The target is a CoA-binding domain-containing protein from Clostridium, possibly just one domain of it. The site centres on a strand around a pair of valines, bordered by a helix and by loops that mix acidic and hydrophobic residues.

Target sequence: MNLESIYSEEITWAVIGDILNKEKYAYKILKNFENKGYNVVGVTPYDEIDGEMKELKDIDLNIEGVNLCVSPSKGYENLFNDTNHKIKYVIAQPGARSEKIKELCKDRGIEYIEACTLVTLIKKNRI

Starting design, an 83-residue helical minibinder: DARMSLFFSLSRRQRRQFLIRVFNYATRRLRGAALKEFRRLIRRAMEGERRNVRRLLRFLRRNGFSLRTFRRLRRAVIRSSSQ

In silico complex, binder last:
């Protein structure tokens, strides 16, 4: 399934990354999701960053899709520790990709996709 | 009171979407004990029972979530649902 089709589904997304820093892709992805009316929440798995949800498993909502915008080791750890959600899609941004994440997704029946979410979201308003 | 009326004027699907936007808004702003209490309240409000929604909305009001913010989040849900 291509990314445009996935982003036509009405599911709830988590963006894992530094969502408070305007210079980071995670921030831009989250804002684009919000502006286009998507159901989205942020997960910022950095102890030194105050005030955000730190782990995917702690999100009290049903999360069906994940955008990974962190190092592969942090992304893997966050996904591995999540026993609470039935994740359908993991979209790994540049710099967030690894064979370990791909294998974890395969083992759990999650569709793992390496793509650029920001480019895809920008294009949807032009279609 | 006004918040309850505005919330329940939404469809069941729109109510869920609204609570998700509230979750994203609140978890980016609340800290410590307030965040822990919010997490309990939102979980129960997602079940849809009127009294749990009232408890959540009263909590949000006490924690500085203005009627303006409430209406902005509600409008965003209506707009995204497409008439």

All structures and binding changes here are computed predictions, not experimental observations. Edits always refer to the binder, and each variant is compared with its parent, the best design so far.

## Variant 1: two valines

What do N24V, in helix 2, and L35V, in helix 3, do?

Result: The modelled interaction gets weaker, and the binder's placement becomes uncertain. In the parent, N24 hydrogen-bonds to target E34 and rests against target V40 and V41, while L35 only grazes target M53. Valine's side chain cannot hydrogen-bond, which may explain the loss.

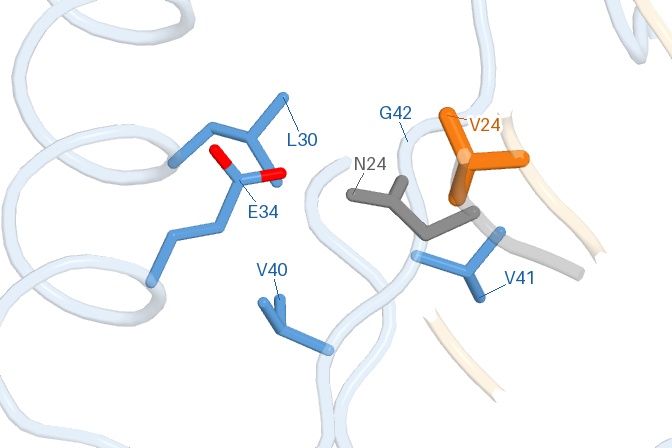
N24V near target E34, V40 and V41, with the old side chain gray, the new one orange and target residues blue. Only one of the repeated predictions is pictured each time, with dashes for its possible hydrogen bonds; the discussion ignores those that don't recur across predictions.

## Variant 2: shorter polar residues

How does helix 2 respond to R13N and I20S?

Result: The modelled interface deteriorates sharply, leaving no reliable pose. The parent's R13 forms a salt bridge with target E10, and its I20 lies against target N39 and L61. Removing both charge and hydrophobic bulk probably undermines this stretch.

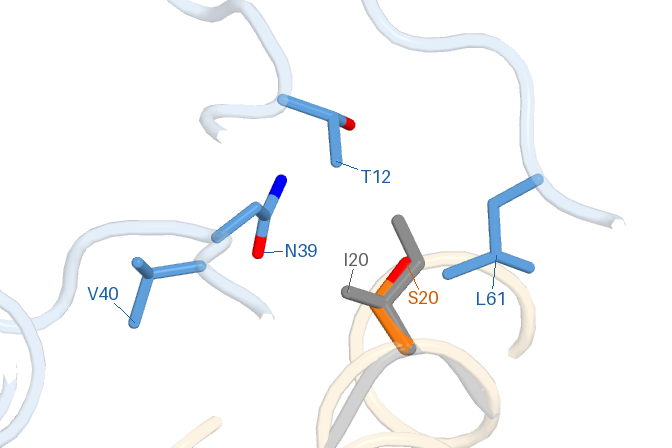
I20S near target N39 and L61, with the variant laid onto the parent's pose.

## Variant 3: a ring and an amide

What follows from R28Y in helix 2 with L35N?

Result: The modelled interaction gets stronger, and this becomes the parent. R28 touches target I19 and pairs with target E34. Tyrosine gives up that salt bridge but meets target I19, L20, T44 and M53, hydrogen-bonding to the backbone of G42 and M53. A ring with a polar tip seems to suit this mix of greasy side chains and exposed backbone. Binder N35 also reaches target E52, so the credit may be shared.

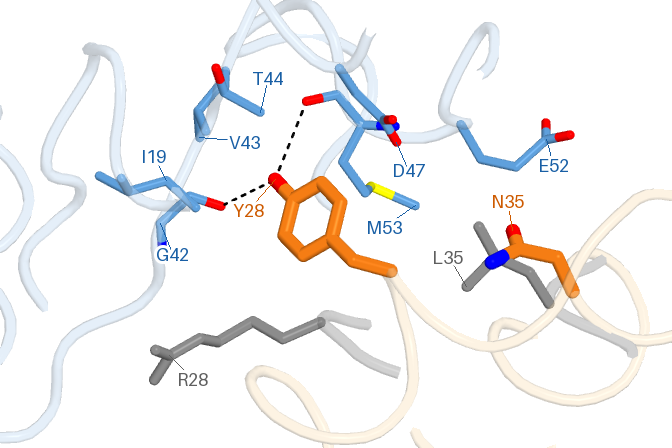
R28Y and L35N among target I19, G42, T44, E52 and M53.

## Variant 4: the loop

What if the loop after helix 2 takes L30F and G32R?

Result: The pair is predicted to be very harmful. Neither new residue holds a steady contact, and binder Y28 loses target T44 and M53. Glycine allows unusual backbone angles, so replacing it, or crowding the loop with a ring, may disturb the neighbouring tyrosine.

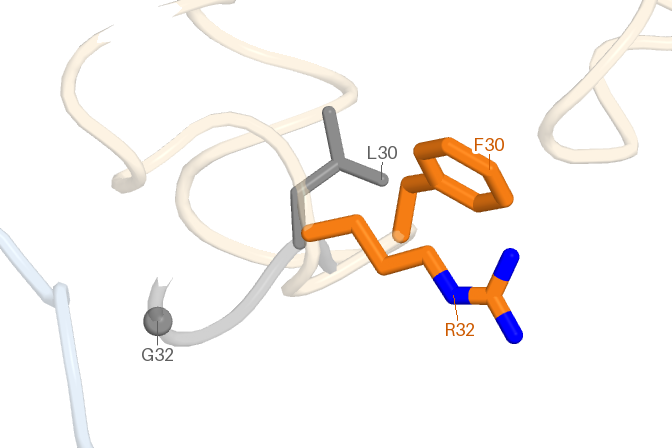
G32R and L30F, with the parent laid onto the new pose and no target residue close enough to draw.

## Variant 5: two arginines

How do R16F and R21Q, both in helix 2, fare?

Result: The modelled interface deteriorates. Position 16 trades a hydrogen bond to target T12 for contact with target N39. R21 holds target E34 through a salt bridge and a bond to its backbone, whereas the shorter, neutral glutamine hardly reaches it, a plausible cause.

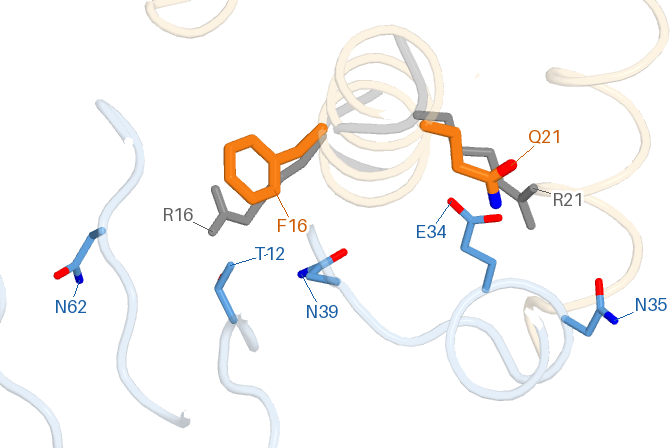
R21Q and R16F near target T12, E34 and N39.

## Variant 6: lysines

What happens with R21K and, in the loop, R31K?

Result: Predicted binding gets much weaker, with no dependable pose. The parent's R21 grips target E34, and its R31 leans on target I49. Lysine keeps the charge, so arginine's reach or its flat, hydrogen-bonding tip may matter at one or both positions.

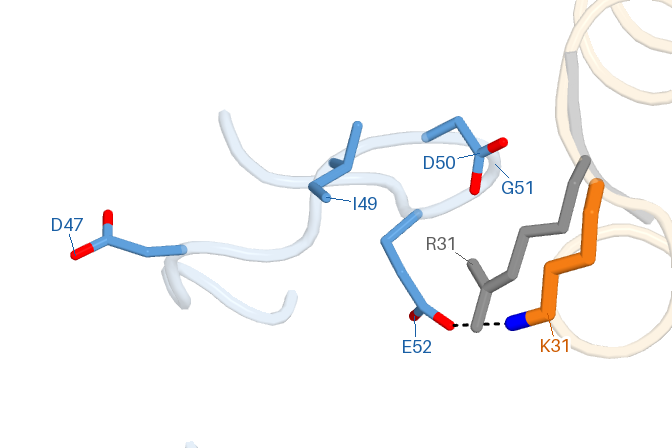
R31K beside target I49, D50 and E52.

## Variant 7: glutamine and methionine

What is the effect of R13Q with Y28M?

Result: The modelled interaction weakens greatly. Binder Q13 merely brushes target E10, with the salt bridge gone. Binder M28 touches target I19, L20 and L30 but lacks tyrosine's backbone hydrogen bonds, and binder R21 loses its salt bridge to target E34. Hydrophobic contact seems unable to make up for these polar losses.

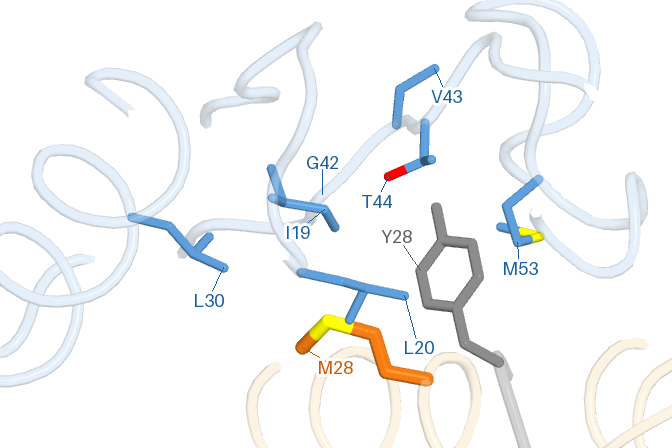
Y28M among target I19, L20, L30, G42 and M53.

## Variant 8: conservative swaps

How does the parent take I20V with R21K?

Result: The modelled interface deteriorates severely, and the binder cannot be placed with confidence. Valine trims the side chain that touches target N39, and lysine again replaces the arginine at target E34. Both R21K variants fare badly, which casts suspicion on that edit without isolating it.

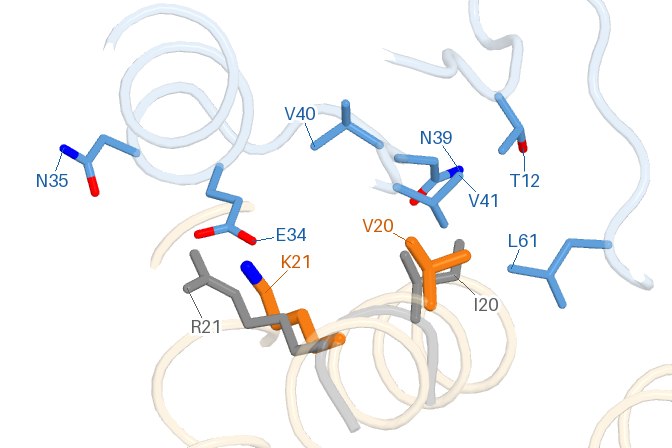
I20V and R21K near target E34, N39 and V41.

## Variant 9: removing hydroxyls

What comes of T27V in helix 2 and S80A in helix 5?

Result: The edits are predicted to be helpful and are carried forward. Binder V27 settles against target M53, which threonine only skims. Binder A80 rests on target N35, where serine makes glancing contact. Swapping hydroxyls for nonpolar surface probably lets one or both sit more snugly.

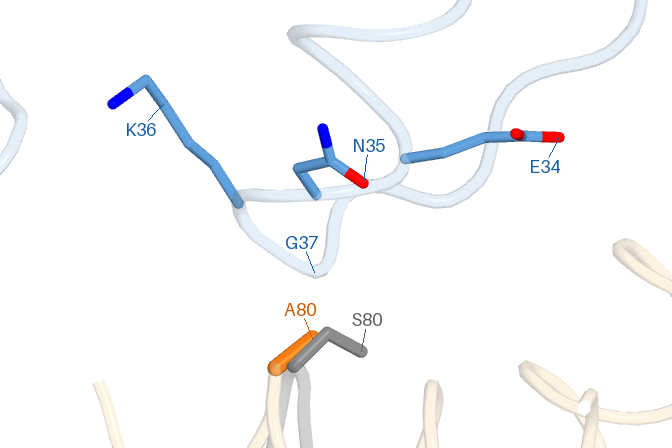
S80A beside target E34, N35 and G37.

## Variant 10: larger aromatics

What do I20F and F23W do along helix 2?

Result: The modelled interaction gets much stronger, giving a new parent. Binder F20 keeps target N39 and adds T12, V41 and L61. Binder W23 keeps target V41, M53 and L61 and adds I59. Lying a helical turn apart, the rings probably cover this largely hydrophobic patch more fully together, outweighing the small contacts lost elsewhere.

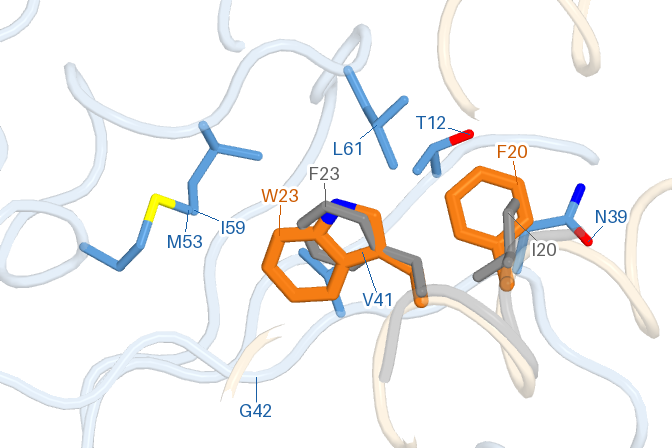
F23W and I20F against target T12, N39, V41, M53, I59 and L61.

## Variant 11: charged residues

How does R13E fare alongside R39K in helix 3?

Result: The pair is predicted to be harmful. Binder E13 puts a negative charge beside target E10, replacing attraction with likely repulsion. Binder K39 retains target E52 and M53 but drops arginine's salt bridge to target D60. Either change could be responsible.

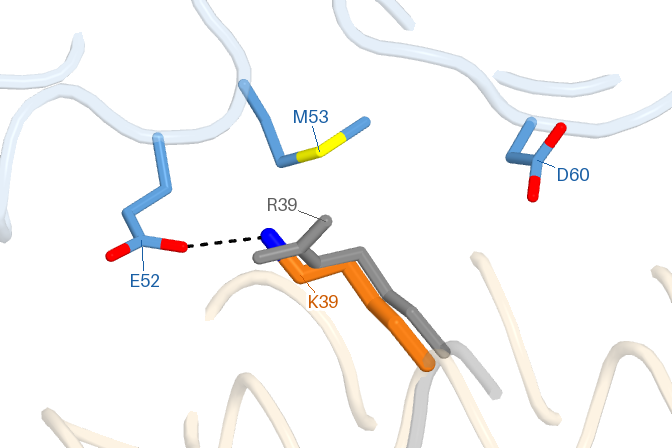
R39K near target E52, M53 and D60.

## Variant 12: helices 3 and 5

What changes with R43K and S81A?

Result: The modelled interface is about as good as before, and the parent stays. Lysine only grazes target D60, where arginine rests, suggesting that this contact contributes little. Binder position 81 has no steady contact either way.

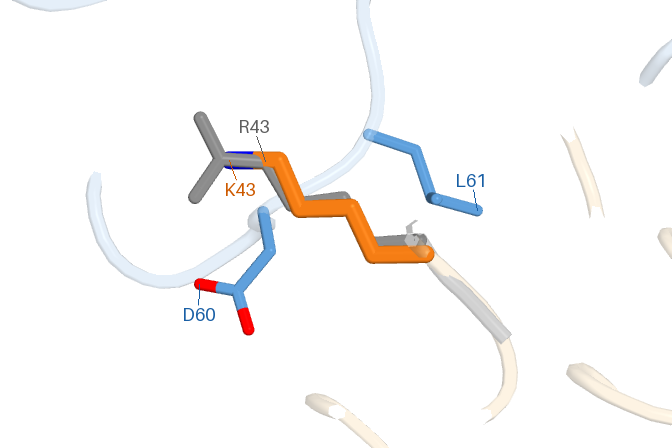
R43K near target D60 and L61.

## Variant 13: lysine to arginine

What if S81A comes with K36R in helix 3?

Result: The edits are predicted to be harmless but bring no gain, so neither is kept. Arginine preserves lysine's salt bridge to target E52, and lying closer against it makes no evident difference. Binder A81 again has no lasting contact.

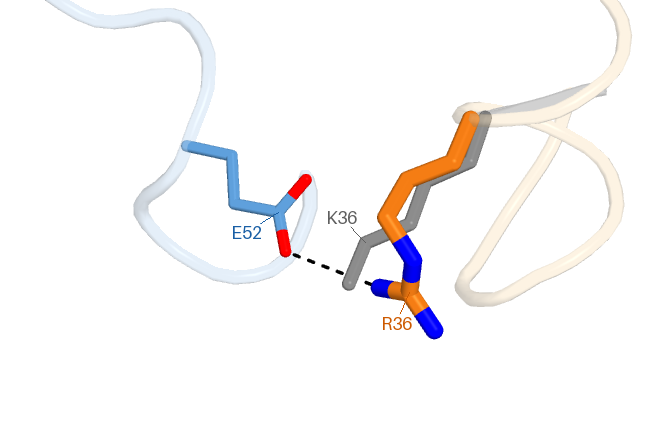
K36R beside target E52.

## Variant 14: positions 13 and 35

What follows from R13N with N35L, which restores the starting leucine?

Result: Predicted binding gets weaker. Binder L35 gains contact with target E52, but binder N13 loses the salt bridge to target E10. Every variant replacing R13 ranks lower, which points to that bridge, although each carries another edit.

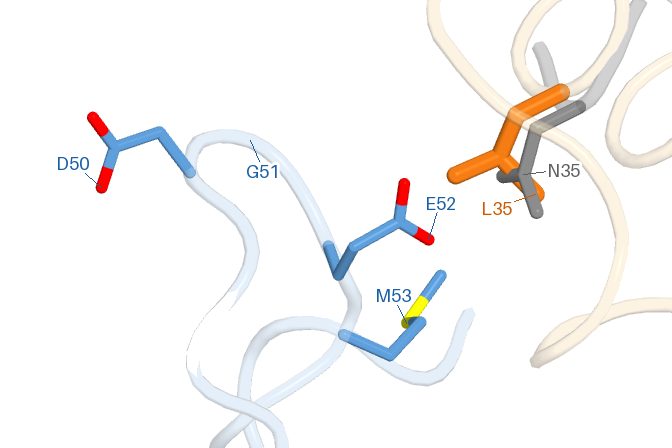
N35L near target E52 and M53.

## Variant 15: helices 1 and 3

How does A2E combine with K36R?

Result: The modelled interaction is essentially unchanged, and the parent remains. Binder position 2 has no steady hold on the target, while position 36 pairs with target E52 as either basic residue.

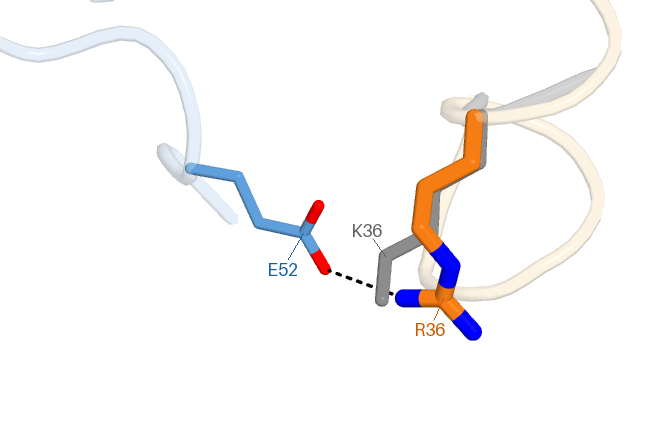
K36R next to target E52.

## Variant 16: helices 2 and 3

What do R15Q and R43K do together?

Result: The pair is predicted to be neutral and is not kept. Binder position 15 makes no lasting contact before or after, and lysine takes arginine's place against target D60.

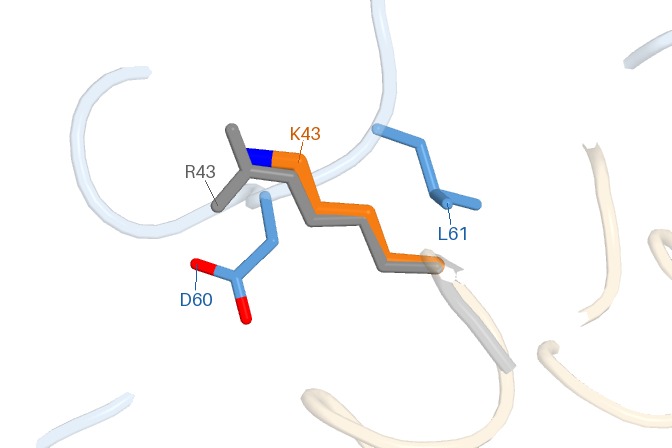
R43K alongside target D60 and L61.

## What this target wants

The best design is variant 10, carrying I20F, F23W, T27V, R28Y, L35N and S80A. Its modelled pose is confident, and its predicted binding is far stronger than the starting design's.

Final design: DARMSLFFSLSRRQRRQFLFRVWNYAVYRLRGAANKEFRRLIRRAMEGERRNVRRLLRFLRRNGFSLRTFRRLRRAVIRASSQ

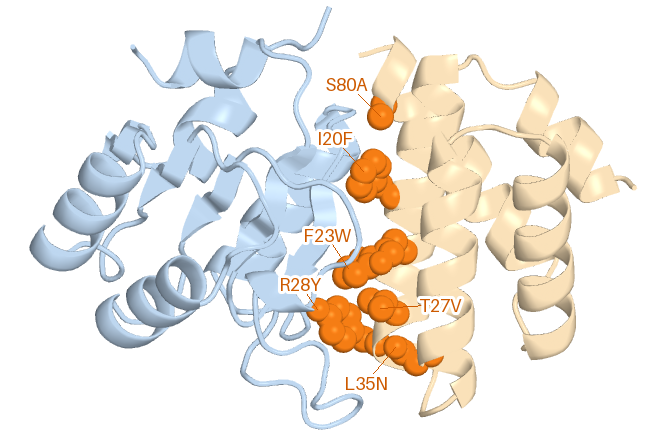
The final complex, with the target pale blue, the binder pale orange and side chains that differ from the start as orange spheres.

Helix 2 carries most of the interface. The predictions favor large aromatics at binder positions 20 and 23, covering target V41, M53, I59 and L61, and tyrosine at 28, touching target I19 and L20 while bonding to the G42 backbone. Small nonpolar residues at 27 and 80 are favored as a pair.

Around this core, the predictions favor keeping binder N24 to hydrogen-bond with target E34 and the strand backbone, R13 facing target E10, R21 at target E34, and R39 bridging target E52 and D60. Lysine and arginine serve equally at binder positions 36 and 43.

They argue against shrinking binder position 20, removing or reversing the charge at 13, putting lysine at 21, or adding bulk to the loop at 30 and 32. Because the edits all come in pairs, these single-position preferences remain inferences.